# Side-chain substitutions in a minibinder against a putative colanic acid biosynthesis acetyltransferase

The target is a bacterial protein annotated as a putative colanic acid biosynthesis acetyltransferase. Its site combines a largely hydrophobic N-terminal helix with a nearby loop that offers both side chains and backbone groups to a partner.

Target sequence: MHAWRRFLLRCFGARIGTGAHPYPKCRVWAPWNLVMGAHSCLADHVDCYSVAPITIGAYATVSQYSYLCAATHDYSADDFALRPKPITIGARAWVAADAFVGPGVTVGEGAVVGARASVFKDVPAWAVVGGNPARFLKWRVIRDGTTERS

Starting minibinder, 73 residues: NNMAGLSKKEQEKERLLEKLDEAIDLLMMIGSNNVIIADETDDKELKKKAVAIVKKAGELHKEVVEKHEAVAQ

A model of the two together, with the target as the first chain:
């Protein structure tokens, strides 16, 4: 059924790469704002709040119960206006379970957002962050490979 | 599975109904979510489209439920 779900999302304007896995229980608010790179994953119970564009890079994984919140409200404005801001999850990044990624955030290539972390600022490529608010913990180490930094 | 005793043709029909169920669920998700977005952004054109999607999903859901009951009997 993954091929059928990819087709349905594409009918609503999503750009879904080969082998990408938008799981059935993932909530996609506005598929026309979603880009999923090849072999990327949006797990069950991810809330993909795509009021602004959300881009998931190739081989990136967003694990269950995480929230990609591409908008905020301006609590200083009289009308409490909705402020959409795009989110980018870099290629090979891993957003672990039950994490929050706030509006306008770029999670860099190969970065790891730890479980239950709340990310309000960009995460450097290959960084591991955690906590609320999320803070740098260490550089990601890939066994049998090279960690690249730009 | 509840397909025990069904012919090959009846099993294929049940699989098609399951595919329709997923499409209807997606329509409902997109429609209802965008009613919320349209209200938040005061976007009347989006509201009209989202409401139309929800209505059509409901009509299709009713048809699929009736077809599932017929197959199960």
């Amino acid at each position: 059924m993954h091929a059928w779900r990819r087709f349905l999302l594409r009918c609503f304007g999503a750009r879904i790469g080969t082998g990408a896995h938008p799981y059935p229980k993932c909530r996609v608010w506005a598929p026309w704002n979603l880009v999923m790179g090849a072999h990327s994953c949006l797990a069950d119970h991810v809330d993909c709040y795509s009021v602004a564009p959300i881009t998931i890079g190739a081989y990136a994984t967003v694990s269950q119960y995480s929230y990609l919140c591409a908008a905020t409200h301006d609590y200083s404005a009289d009308d409490f206006a909705l402020r959409p801001k795009p989110i980018t999850i870099g290629a090979r990044a891993w957003v672990a379970a039950d994490a929050f990624v706030g509006p306008g955030v770029t999670v860099g290539e190969g970065a790891v957002v730890g479980a239950r972390a709340s990310v309000f600022k960009d995460v450097p490529a290959w960084a591991v962050v955690g906590g609320n608010p999320a803070r740098f913990l260490k550089w990601r180490v890939i066994r049998d490979g090279t960690t690249e930094r730009s | 599975n509840n397909m025990a005793g069904l012919s090959k043709k009846e099993q294929e029909k049940e699989r098609l109904l399951e595919k329709l169920d997923e499409a209807i669920d997606l329509l409902m998700m997109i429609g209802s979510n965008n009613v919320i977005i349209a209200d938040e952004t005061d976007d009347k054109e989006l509201k009209k489209k989202a409401v139309a999607i929800v209505k059509k999903a409901g009509e299709l859901h009713k048809e699929v439920v009736e077809k599932h009951e017929a197959v199960a009997q």

The binder's first helix initially spans the site, from target Met1 and Trp4, past Leu8 and Phe12, to Trp29 and His73. All structures and binding outcomes described here are computational predictions, and none comes from an assay. Each round makes one substitution in the reference, the best binder so far.

## 1. Lys19→Asp

With Lys19→Asp, predicted binding worsens. In the reference, binder Lys19 lies against target Met1 and Trp4 and makes a backbone hydrogen bond to Trp4. The variant cannot be placed reliably on the target, so its contacts are unknown. Aspartate both shortens the side chain and reverses its charge, and either change may matter. Lysine stays.

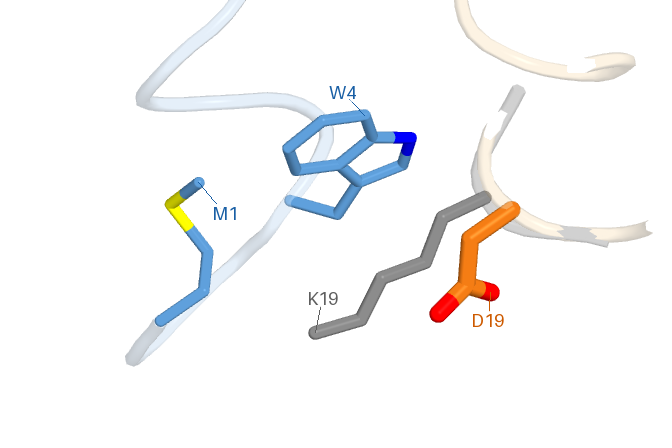
Lys19→Asp beside target Met1 and Trp4, with the old side chain in gray, the new one in orange and target residues in blue. Throughout, dashed lines are the polar contacts of just the one model drawn; the description keeps to bonds found in a majority of the models.

## 2. Glu22→Ile

For Glu22→Ile, the computed effect is beneficial. The binder's glutamate contacts target Trp4 and forms a salt bridge with Arg5, whereas isoleucine packs against Met1, Trp4 and Arg5. Binder Glu18 also reaches target Met1, while binder Leu26 loses target Phe12. Broader nonpolar packing appears to be worth more here than the ion pair, and the variant becomes the reference.

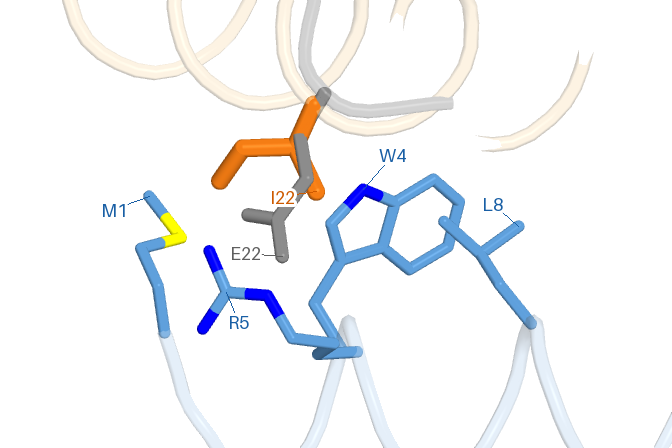
Glu22→Ile with target Met1, Trp4, Arg5 and Leu8.

## 3. Asn33→Leu

If Asn33→Leu is made, binding is expected to be far poorer. Binder Asn33, on the first helix, hydrogen-bonds to target Arg27 and rests on Trp29. The variant has no dependable bound arrangement. Leucine is similar in size but cannot hydrogen-bond through its side chain, which suggests that the amide helps locate the binder. Asparagine is kept.

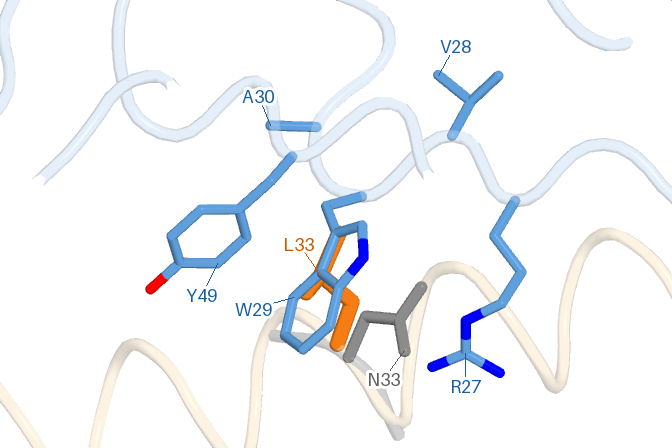
Asn33→Leu, laid onto the reference pose, near target Arg27, Val28 and Trp29.

## 4. Glu18→Leu

With Glu18→Leu, predicted binding holds. Both side chains touch target Met1 from the binder's first helix, so replacing a charge with a hydrocarbon at this edge of the site brings no new partner. The reference is unchanged.

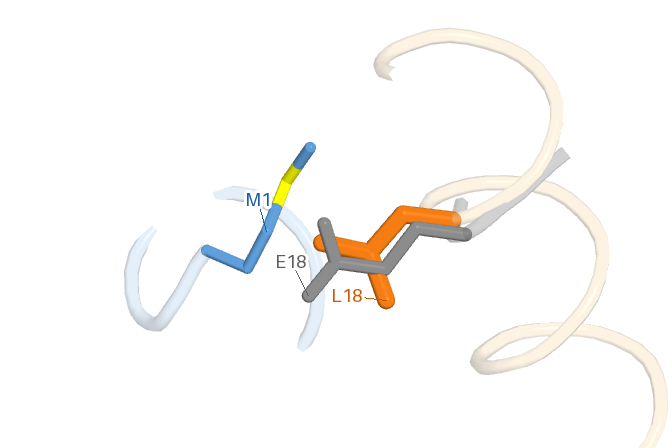
Glu18→Leu beside target Met1.

## 5. Glu40→Thr

For Glu40→Thr, the computed effect is strongly beneficial. Glutamate, at the end of the binder's first helix, hydrogen-bonds to target His73, while threonine has no persistent target contact. Elsewhere, binder Asn33 gains a hydrogen bond to the backbone of target Val28, and target Trp32 exchanges contact with binder Asn34 for binder Leu46. Binder Asp42 also approaches the like-charged target Asp79.

One reading is that removing the long acidic side chain lets the binder settle better against the target loop, outweighing the lost bond and any repulsion. Thr40 is carried forward.

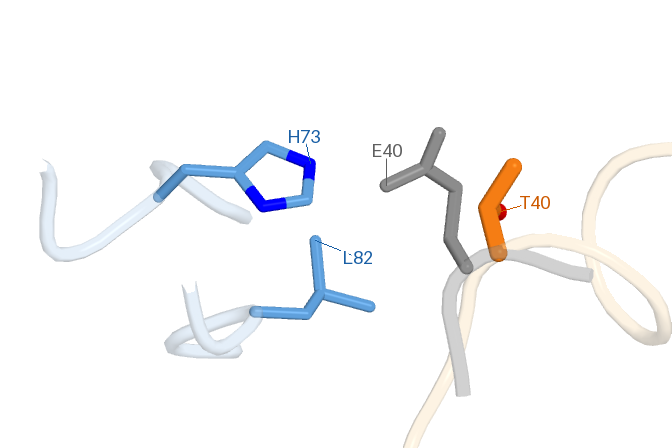
Glu40→Thr with target His73 and Leu82.

## 6. Lys19→Arg

If Lys19→Arg is made, binding is expected to be comparable. Arginine preserves the packing against target Met1 and Trp4 and the backbone hydrogen bond. The two long, positively charged side chains seem interchangeable, and the reference retains lysine.

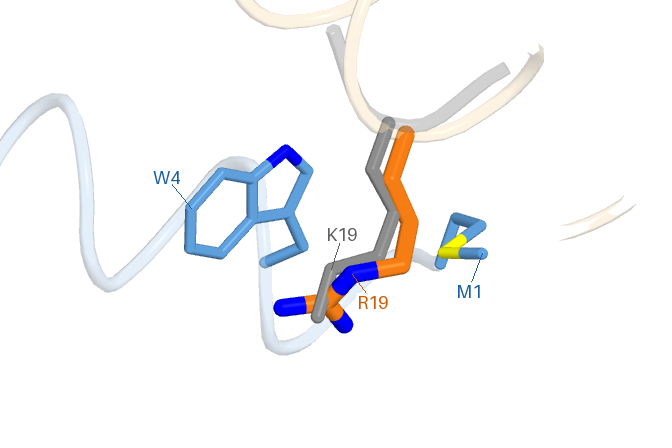
Lys19→Arg beside target Met1 and Trp4.

## 7. Asn33→Leu

With Asn33→Leu, now alongside Thr40, predicted binding worsens sharply. The reference asparagine bonds to target Arg27 and the Val28 backbone while touching Trp29. The variant sits differently, leaving leucine without a lasting target contact. This supports a positioning role for asparagine, which remains.

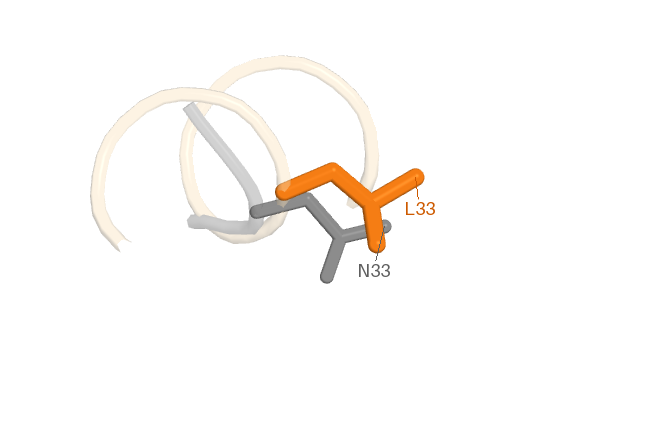
Asn33→Leu, with the old binder laid onto the new pose and no target residue close enough to draw.

## 8. Leu46→Pro

For Leu46→Pro, the computed effect is severely detrimental. Leucine reaches target Trp32 from the binder's second helix, whereas the proline variant yields no trustworthy placement. Proline lacks the backbone amide hydrogen used in helical bonding, so it may distort the helix as well as remove a hydrophobic contact. The substitution is dropped.

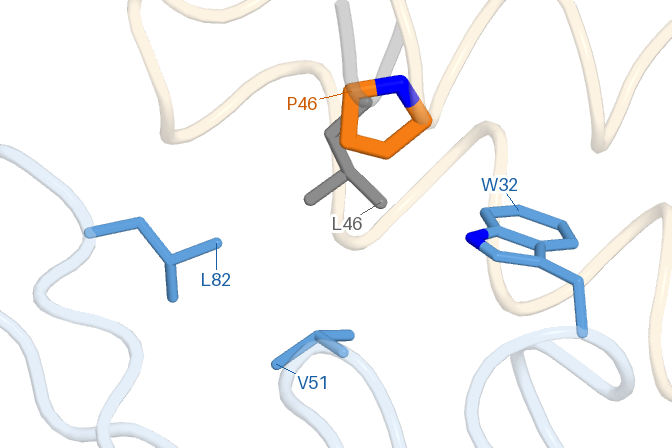
Leu46→Pro, laid onto the reference pose, with target Trp32, Val51 and Leu82.

## 9. Ile36→Ala

If Ile36→Ala is made, binding is expected to be similar. Alanine touches target Trp29 from the binder's first helix, as isoleucine does, which implies that the extra bulk contributes little. The reference keeps isoleucine.

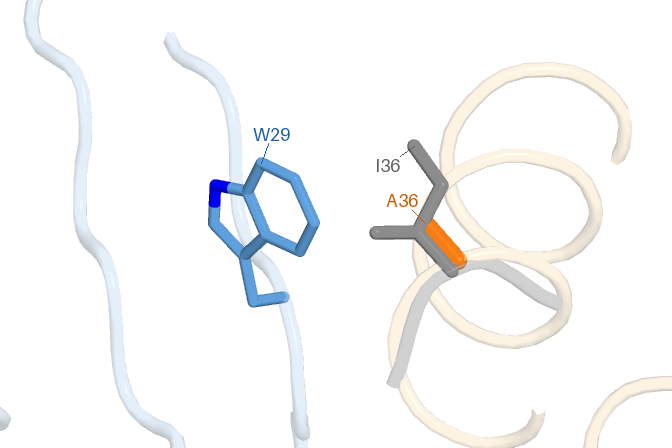
Ile36→Ala beside target Trp29.

## 10. Ile53→Gly

With Ile53→Gly, predicted binding improves. Isoleucine, on the binder's second helix, lies against target Phe12 and Trp32. Glycine only grazes Phe12, but binder Asn34 recovers its contact with target Trp32. Although glycine usually destabilizes helices, the space it leaves may let neighbouring residues fit these aromatic rings better. The variant becomes the reference.

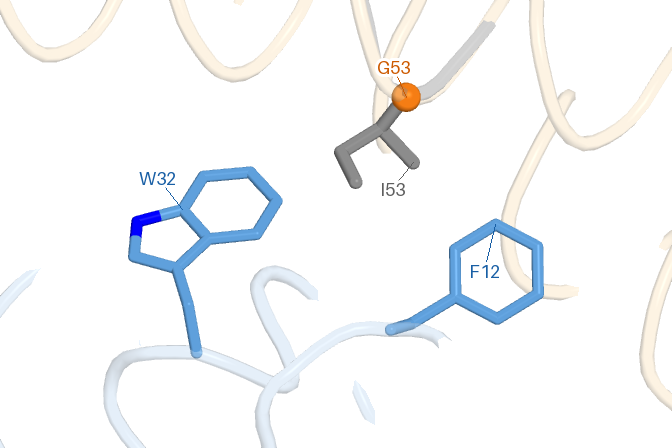
Ile53→Gly with target Phe12 and Trp32.

## 11. Asn33→Tyr

For Asn33→Tyr, the computed effect is detrimental. Tyrosine lies against target Arg27 and Trp29 but lacks asparagine's hydrogen bonds to Arg27 and the Val28 backbone. Binder Leu46 also loses target Trp32. Aromatic packing apparently cannot fully replace the small amide's bonds, and the reference stands.

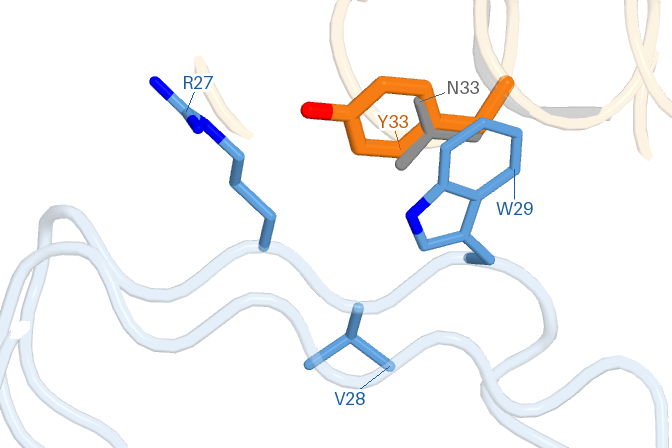
Asn33→Tyr with target Arg27, Val28 and Trp29.

## 12. Asn33→Leu

If Asn33→Leu is made in the reference carrying Gly53, binding is expected to be far poorer. The binder again shifts, and leucine sustains none of asparagine's contacts with target Arg27, Val28 or Trp29. The same result in three backgrounds points to a requirement of the position itself. Asparagine is retained.

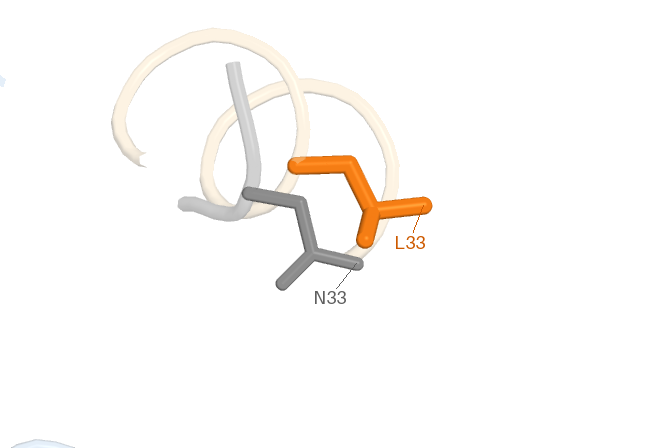
Asn33→Leu, with the old binder superimposed on the new pose and no target residue within drawing range.

## 13. Ala23→Trp

With Ala23→Trp, predicted binding worsens greatly. Alanine, on the binder's first helix, meets target Leu8, whereas tryptophan contacts Trp4 and Phe7. Binder Lys19 loses its backbone hydrogen bond to target Trp4, binder Ile22 loses its contact with that residue, and binder Leu26 leaves target Leu9. The large ring probably wedges the helices apart. Alanine stays.

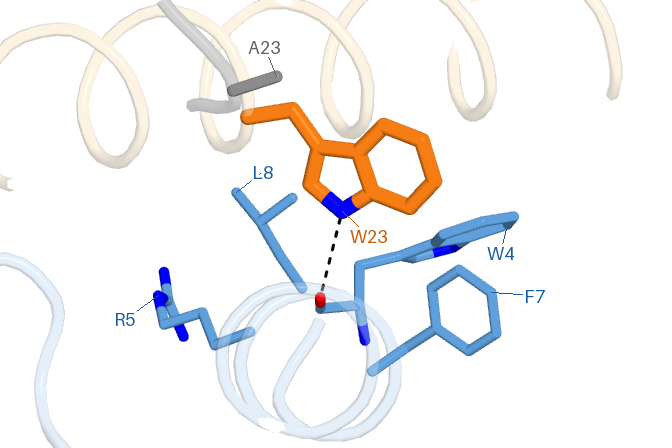
Ala23→Trp among target Trp4, Arg5, Phe7 and Leu8.

## 14. Lys19→Glu

For Lys19→Glu, the computed effect is detrimental. Glutamate still touches target Met1 and Trp4, but the backbone hydrogen bond disappears. Binder Ile22 and Ala23 lose target Trp4 and Leu8, respectively, while binder Leu26 gains target Arg5. Both acidic residues now fare worse than lysine here, suggesting that charge matters. The reference is unchanged.

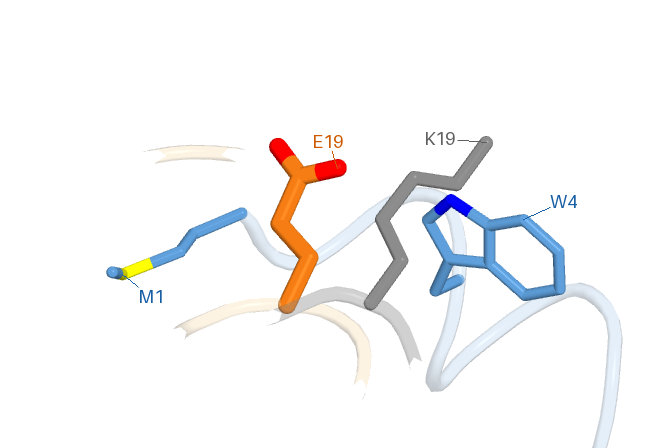
Lys19→Glu beside target Met1 and Trp4.

## 15. Lys19→Trp

If Lys19→Trp is made, binding is expected to be much poorer. Tryptophan keeps lysine's contacts with target Met1 and Trp4, including the backbone hydrogen bond, although binder Ala23 loses target Leu8. These contacts do not explain so large a decline; rigid bulk or the missing positive charge may contribute. Lysine remains.

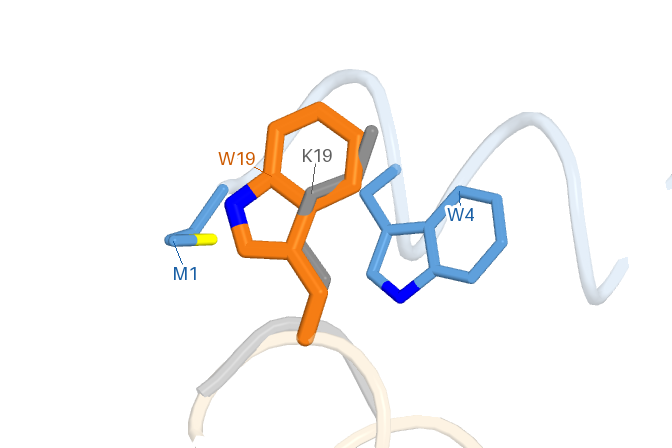
Lys19→Trp beside target Met1 and Trp4.

## 16. Glu18→Asp

With Glu18→Asp, predicted binding holds. In the current reference glutamate only brushes target Met1, and the shorter aspartate does likewise, consistent with a peripheral position. The substitution is not adopted.

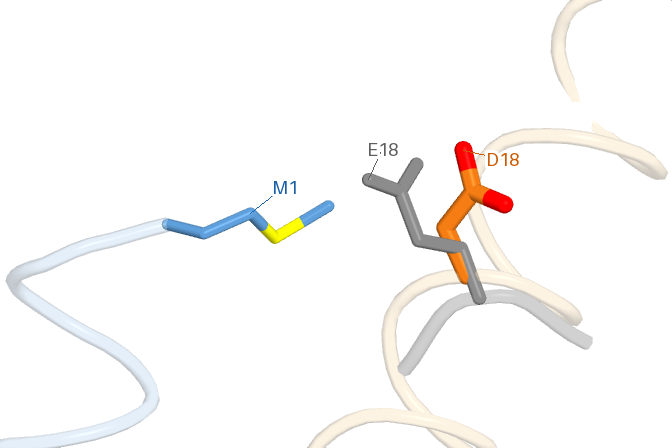
Glu18→Asp beside target Met1.

## The resulting design and the target's preferences

The best design combines Glu22→Ile, Glu40→Thr and Ile53→Gly. Its interface is modelled with confidence, and its predicted binding is far better than that of the starting design.

Final sequence: NNMAGLSKKEQEKERLLEKLDIAIDLLMMIGSNNVIIADTTDDKELKKKAVAGVKKAGELHKEVVEKHEAVAQ

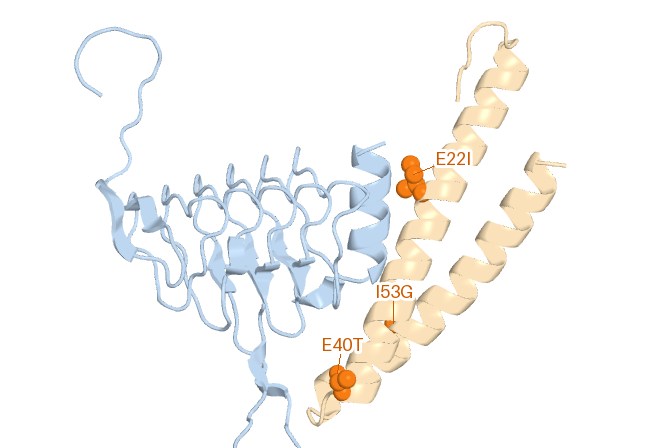
The final complex, with the target in pale blue, the binder in pale orange and side chains that differ from the start as orange spheres.

The binder's first helix carries most of the interface. Against the target's N-terminal helix, the predictions favor a long, positive side chain at binder position 19, hydrophobic isoleucine at 22 and small alanine at 23. Against the target loop, they favor asparagine at 33, bonded to target Arg27 and the Val28 backbone. Binder Leu26, Leu27, Met29, Ile30 and Ile37 supply nonpolar packing, and Asn34 bonds to the backbone of target Trp29, although none of these is varied.

Beyond that helix, binder Asp42 pairs with target Arg83, binder Leu46 and Lys49 meet target Trp32, and binder Lys56, Ala57 and Leu60 gather around target Phe12. The predictions prefer threonine to glutamate at binder position 40 and glycine to isoleucine at 53, despite the direct contacts given up, while 18 and 36 tolerate the substitutions tried. They favor avoiding acidic residues or tryptophan at 19, tryptophan at 23, leucine or tyrosine at 33, and proline at 46.